A phenylalanine in a surface loop sits near the middle of this site on an anti-sigma factor antagonist from Streptosporangiaceae, between an acidic loop and a helical patch of valines and leucine. The starting design, a 90-residue minibinder, laid two helices across it. All structures and outcomes described here are computed predictions, plausible but never checked by measurement.

Target sequence: MAIPLEITVSDHQAASVVALAGELDIATGDVLRGAIRDLIQRGRVRLVVDASVLQFCDSYGLEALLEMHDTLREAGGSMCLAGVHGVLRLVLDVTGTETLKIRPTPAEALADVLVAPVRDVTMSERRERPALSGLA

Starting binder: DDDDISELIREYMRLHHRITMRKIRRLIEQGRLNPDDERPTEVFEYTGDLYDRIIEYYRELGDDEMAEEAAYFYALFKSTMEELFEEARR

Modelled complex:
Amino acid sequence: MAIPLEITVSDHQAASVVALAGELDIATGDVLRGAIRDLIQRGRVRLVVDASVLQFCDSYGLEALLEMHDTLREAGGSMCLAGVHGVLRLVLDVTGTETLKIRPTPAEALADVLVAPVRDVTMSERRERPALSGLA
Amino acid sequence: DDDDISELIREYMRLHHRITMRKIRRLIEQGRLNPDDERPTEVFEYTGDLYDRIIEYYRELGDDEMAEEAAYFYALFKSTMEELFEEARR
């Protein structure tokens, strides 16, 4: 019925790869937002977004990527795109979206996010209420 | 090479319009997107930002024809969205 976006998450040391298949747009952008917010809640803030088989991205989808980049940075982490190609790569180049770091492959993107500094933005408030973190 | 890139950007603008309008129409028909919700306003803003960047890129290159074409596609997007929302409110 609707064009689906399928998201597959795999962990690689301190980083996670979020692989996108299908179309990222007004119908599906909130699925990506939700998946990334869930990863952040689980302490996964070094993310590679693998767009190598992403078939289409509209303006809503592009903004979802930009918003998630900013959200990850605010959480003390980082995001790197991998495998962006075709017309989407040209659109990103033409629009001057330098905020999004892009690498040709997931392996190169993983290298970038794994060496990036991750600051604990709550370091001054390390006495947090106990929670069943890591499982929620 | 610039002519090749411009043709691909033009194709993207045509594809963006066709695919996005089809999906918005379908979401409205399914009751999953309401014309007065915050998301339609966000789509106008995000699409405007995209087309403004394309326009600025071509203005900096001195390609007024491509800049005007990008402005045309944005105007077409706006008018088509307004028609869909008016139709949905009936």

The first round tried Y46→L in the binder's second helix, where tyrosine lay against target S59, Y60 and E63. One would expect this variant to bind more weakly than its parent, the best design so far. Leucine reached the same residues, but binder H16 lost its hydrogen bond to the target S59 backbone. The smaller side chain may have altered how the helices sat.

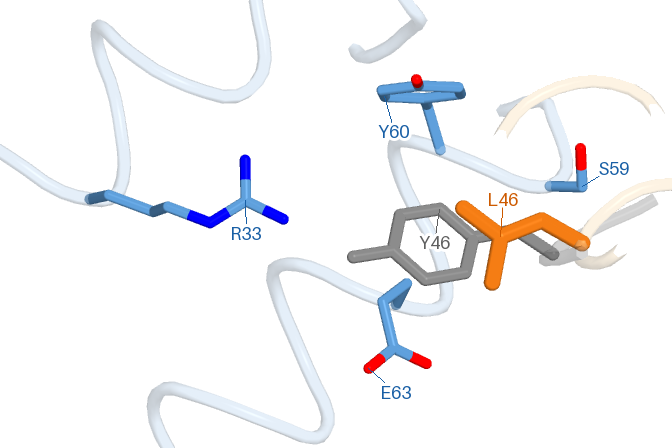
Y46→L beside target S59, Y60 and E63, with the old side chain gray, the new one orange and target residues blue. The close-ups each come from a single predicted structure, whose polar contacts are dashed; the text follows the consensus of the predictions, so the two can differ.

R39→L replaced a second-helix arginine that touched target I26 and Y60 and formed a salt bridge with D30. With this change, the binder was expected to bind less tightly. Leucine made no lasting target contact, probably lacking both the reach and the charge.

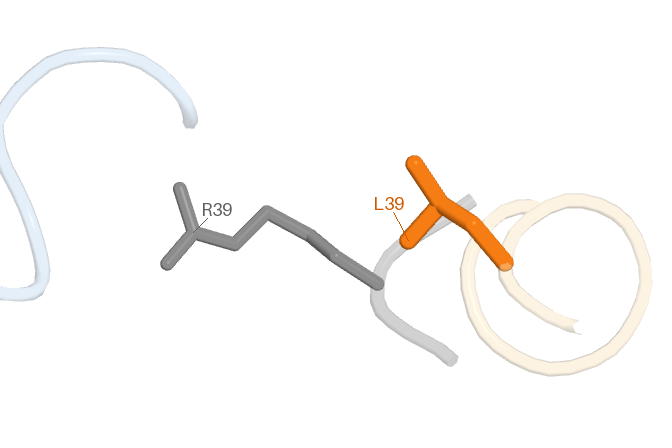
R39→L, with the old binder laid onto the new pose and no target residue near enough to draw.

Next came P40→F, at a neighbouring proline with no steady target contact. Versus the parent, this variant was predicted to be the stronger binder, and it was carried forward. Phenylalanine also stayed off the target, although binder L8 gained contact with target V87, and binder Y12 with the central phenylalanine, F56. The benefit was presumably indirect, perhaps from a more regular helix without proline.

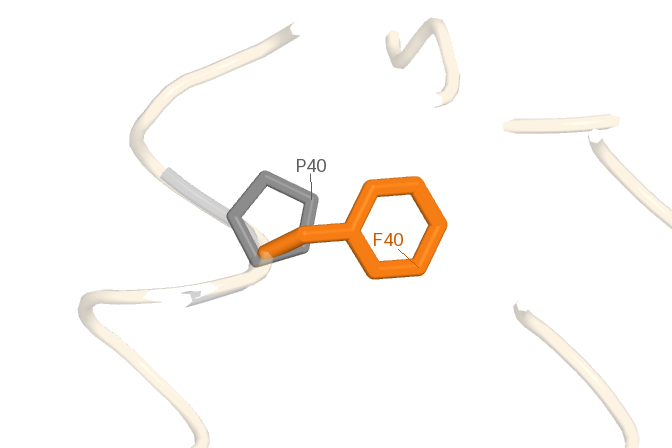
P40→F, with the old binder laid onto the new pose and no target residue within drawing range.

L50→F enlarged a second-helix residue that rested on target S59. One would expect this variant to bind far more weakly than the parent. The ring reached target V91 and T95 as well, but binder I9 lost its hold on V91 and V94. The extra bulk may have displaced the first helix from the hydrophobic patch.

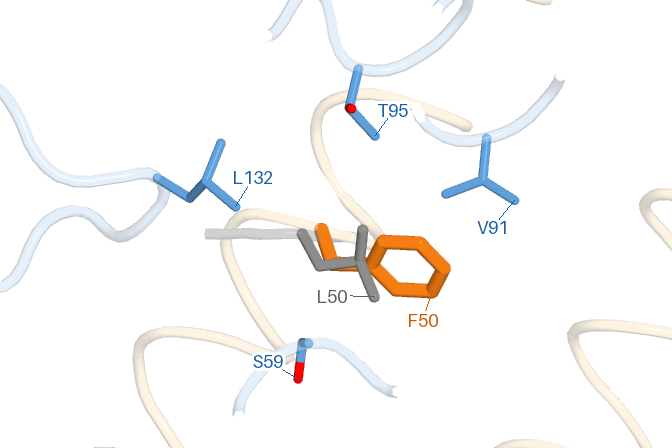
L50→F among target S59, V91, T95 and L132.

Y46→L was then tried on the F40 parent, where the tyrosine still met target S59, Y60 and E63. The binder was expected to bind much less tightly. Leucine kept those partners and added target L132, but the hydrogen bond from binder H16 vanished again, and binder I9 left target V91 and V94. Both attempts suggested that the tyrosine helped seat the whole interface.

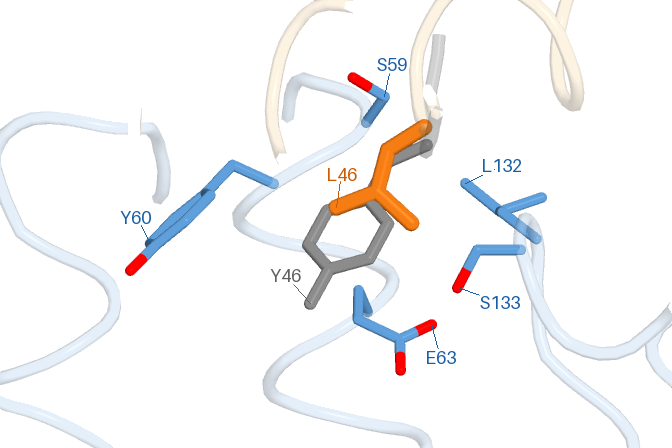
Y46→L near target S59, Y60, E63 and L132.

Y12→F removed the hydroxyl from a first-helix tyrosine that touched target F56, V87 and V91 and hydrogen-bonded to the C57 backbone. Versus the parent, this variant was modelled as much the weaker binder. Phenylalanine kept the valines but lost F56 and the hydrogen bond. The hydroxyl likely fixed the ring in place while satisfying a backbone group shielded from water.

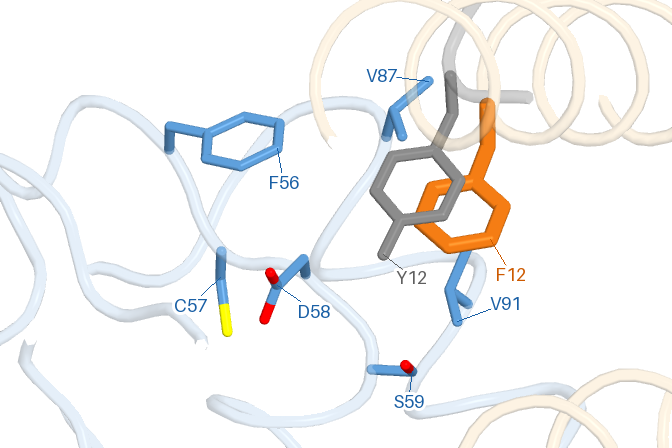
Y12→F with target F56, C57, V87 and V91.

D49→N neutralized a second-helix aspartate that only grazed target S133. One would expect this variant to bind about as tightly as the parent, which was retained. Asparagine formed a hydrogen bond to target E63, possibly worth little more than the bonds to water it replaced.

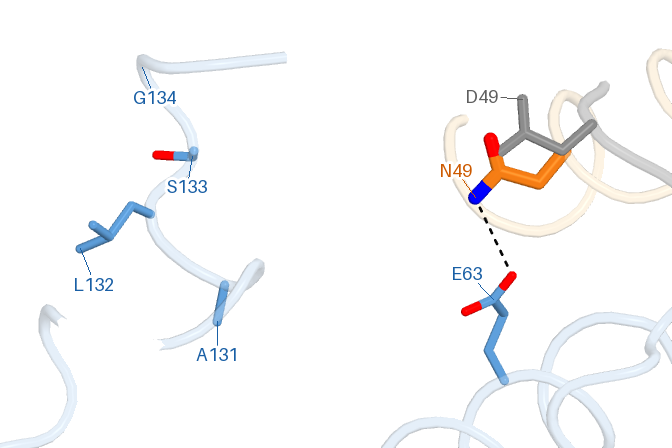
D49→N near target E63, L132 and S133.

K23→H changed the first-helix lysine that made salt bridges with target E23 and D25. With histidine, the binder was expected to bind far less tightly. The ring touched and hydrogen-bonded to both acids, but the salt bridges were gone. A short, mostly neutral side chain may have screened the acids from water without adequate compensation.

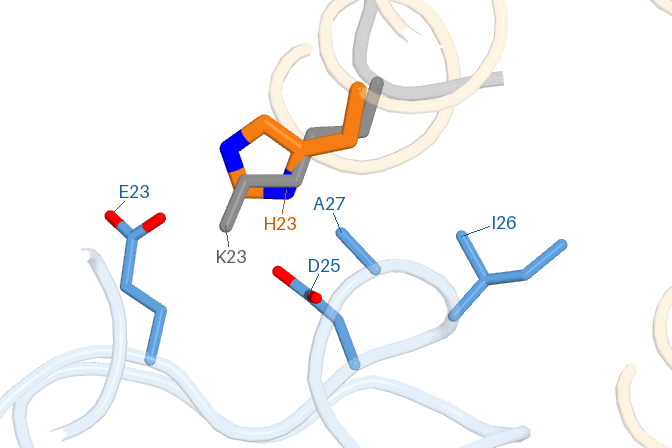
Binder K23→H facing target E23, D25, I26 and A27.

I9→M altered a first-helix residue nestled against target L90, V91 and V94. Versus the parent, this variant was predicted to be the stronger binder, and it became the new parent. Methionine had the same partners, so the contacts did not explain the gain. Its flexible, unbranched chain may have fitted the patch more comfortably.

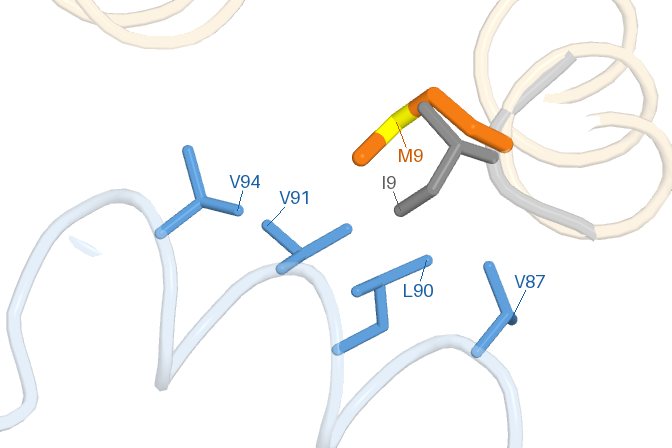
I9→M against target V87, L90, V91 and V94.

The next round combined I5→L + I19→R + R53→L + Y57→H. In the first helix, I5 touched target L90 and I19 touched F56. In the second, R53 lay on target T95 and hydrogen-bonded to its backbone, while Y57 met V94. One would expect this variant to bind more tightly than the parent, and all four changes were kept. R19 retained target F56 and added a salt bridge to E23. L53 stayed on target T95 without the hydrogen bond, H57 stayed on V94, and L5 only brushed L90. The new charge pair was a plausible contributor, but no change was tested alone.

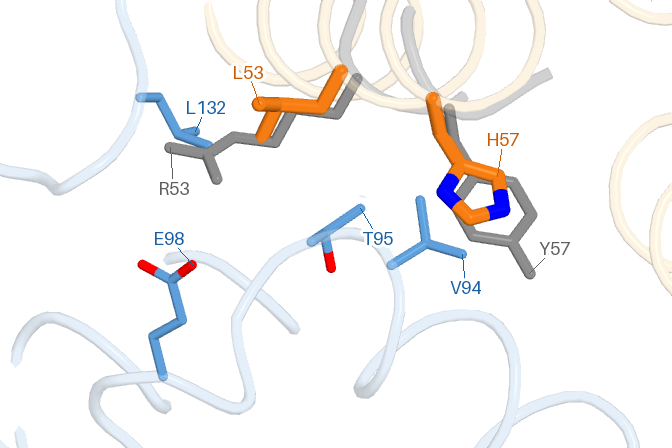
R53→L + Y57→H near target V94, T95, E98 and L132.

L8→M + L15→W + L27→S + L53→F replaced four binder leucines. L8 had touched target V87 and L90, and the others had touched F56, A27 and T95, respectively. With these changes, the binder was expected to bind much less tightly. M8 shifted to target G86 and V87, W15 and F53 kept their partners, and S27 lost steady contact. Binder K23 and R39 also let go of target A27 and I26. A looser grip on that loop may have mattered, though no single change could be blamed.

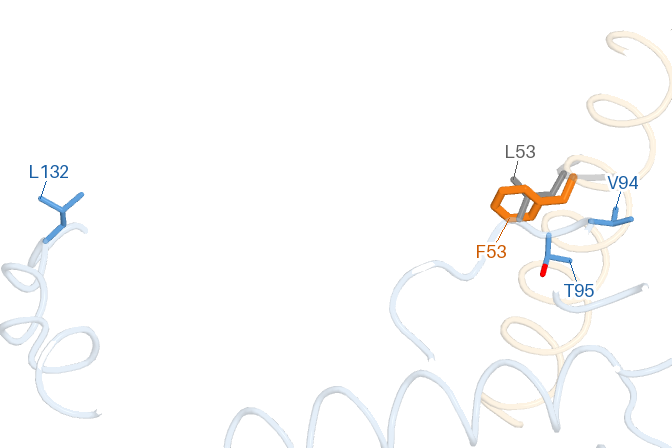
L53→F beside target V94, T95 and L132.

L15→F + T47→I + L50→H + L53→F followed. Binder L15 and L53 had rested on target F56 and T95, while T47 hydrogen-bonded to target S59 and L50 leaned on it. Versus the parent, this variant was computed to be by far the weaker binder. It could not be placed reliably on the target, so its contacts were unknown. Disruption around S59 was one possible cause, but the four effects could not be separated.

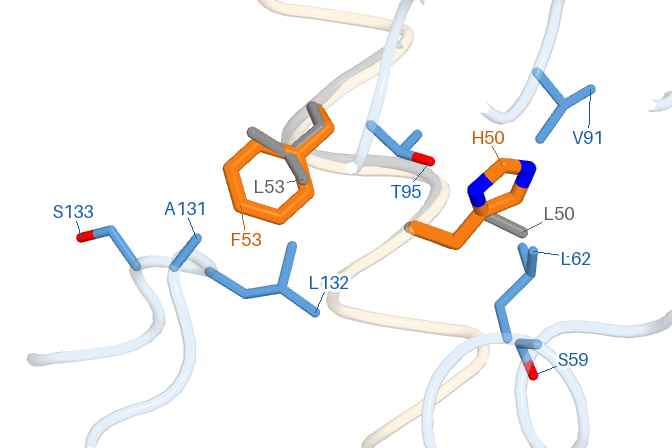
L50→H + L53→F, laid onto the earlier design's pose, near target S59, L62, V91 and T95.

T47→D changed only that threonine, which hydrogen-bonded to target S59 through both side chain and backbone. One would expect this variant to bind far more weakly than the parent. Aspartate kept a side-chain bond, but the backbone bond was lost. Partly burying a charge against a neutral serine was probably costly.

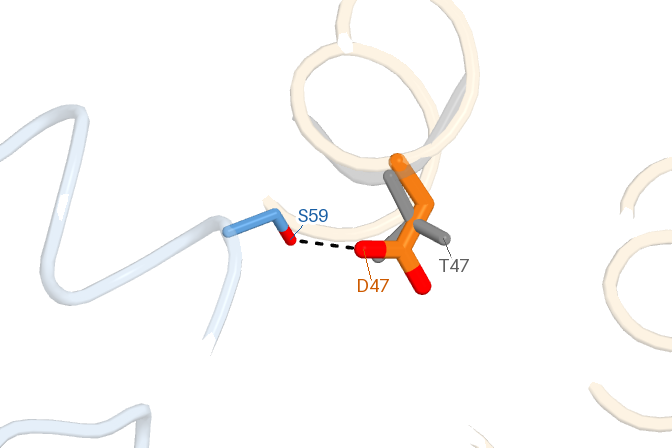
T47→D next to target S59.

K23→Y returned to the binder lysine, which paired with target E23 and D25 and now also touched A27. With tyrosine, the binder was expected to bind about as tightly, and the parent stood. The ring gave up the salt bridges and lay on target I26 and A27, while binder F40 reached I26 and binder R39 hydrogen-bonded to its backbone. Unlike histidine, tyrosine seemed to trade charge pairing for useful packing. Binder R19, absent in the histidine round, may also have helped by pairing with target E23.

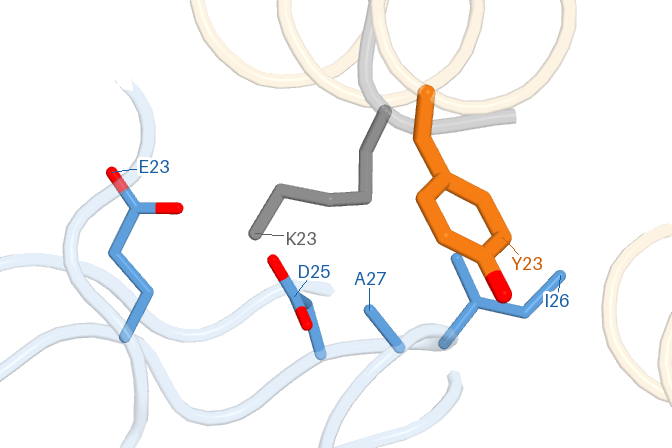
Binder K23→Y facing target E23, D25, I26 and A27.

Y12→M replaced the binder tyrosine that linked target F56, V87 and V91 with the C57 backbone. Versus the parent, this variant was predicted to be much the weaker binder. Methionine held only the valines, and binder H16 lost its bond to target S59. As with phenylalanine, hydrophobic contact alone appeared insufficient here.

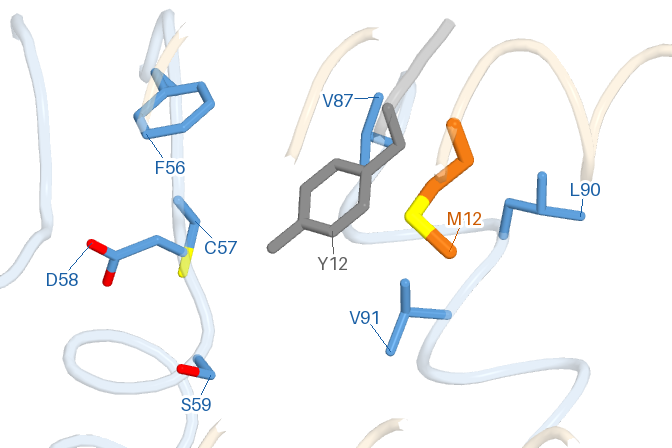
Y12→M with target F56, C57, S59, V87 and V91.

L5→S + L8→F + R39→F + Y46→F spanned both helices. Binder L5 had skimmed target L90, and L8 had touched V87 and L90. Binder R39 had met target I26 and Y60, and Y46 had covered S59, Y60 and E63. With these changes, the binder was expected to bind far less tightly. No dependable pose emerged to explain why. Earlier changes at positions 39 and 46 had also fared poorly, but this round isolated neither.

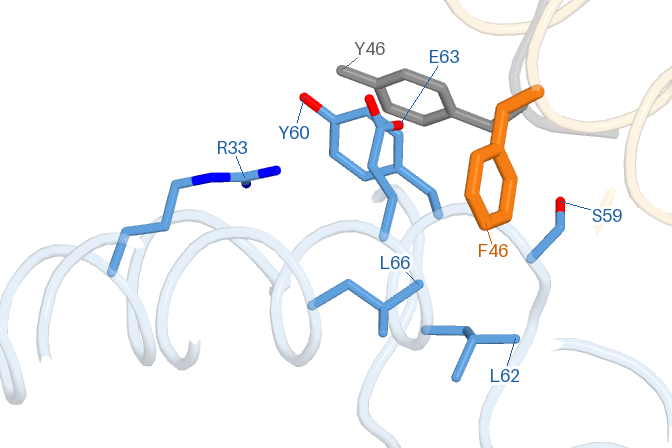
Y46→F near target S59, Y60, L62 and E63.

The best design overall carried I5→L + I9→M + I19→R + P40→F + R53→L + Y57→H. It had a confidently modelled interface and was predicted to bind far more tightly than the start.

Final binder: DDDDLSELMREYMRLHHRRTMRKIRRLIEQGRLNPDDERFTEVFEYTGDLYDLIIEHYRELGDDEMAEEAAYFYALFKSTMEELFEEARR

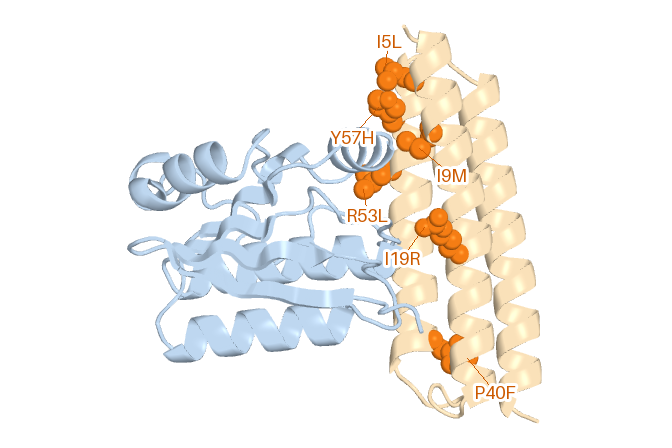
The final complex, with the target pale blue, the binder pale orange and side chains that differ from the start as orange spheres.

On the binder's first helix, the predictions favored tyrosine at 12, with its ring on target F56, V87 and V91 and its hydroxyl on the C57 backbone. They preferred methionine to isoleucine at 9, against target L90, V91 and V94. Facing the acidic loop, they accepted lysine or tyrosine at 23, and favored arginine at 19 as part of a combined change. Around target S59, the preferred design kept binder H16 and a neutral T47 for hydrogen bonds, with tyrosine at 46 and leucine at 50 for packing. The second helix also did better with the long arginine at 39 and with phenylalanine in place of proline at 40. The predictions argued against losing the hydroxyl at binder position 12, and against histidine at 23, leucine at 39 or 46, aspartate at 47 and phenylalanine at 50, even where the new side chain touched more of the target.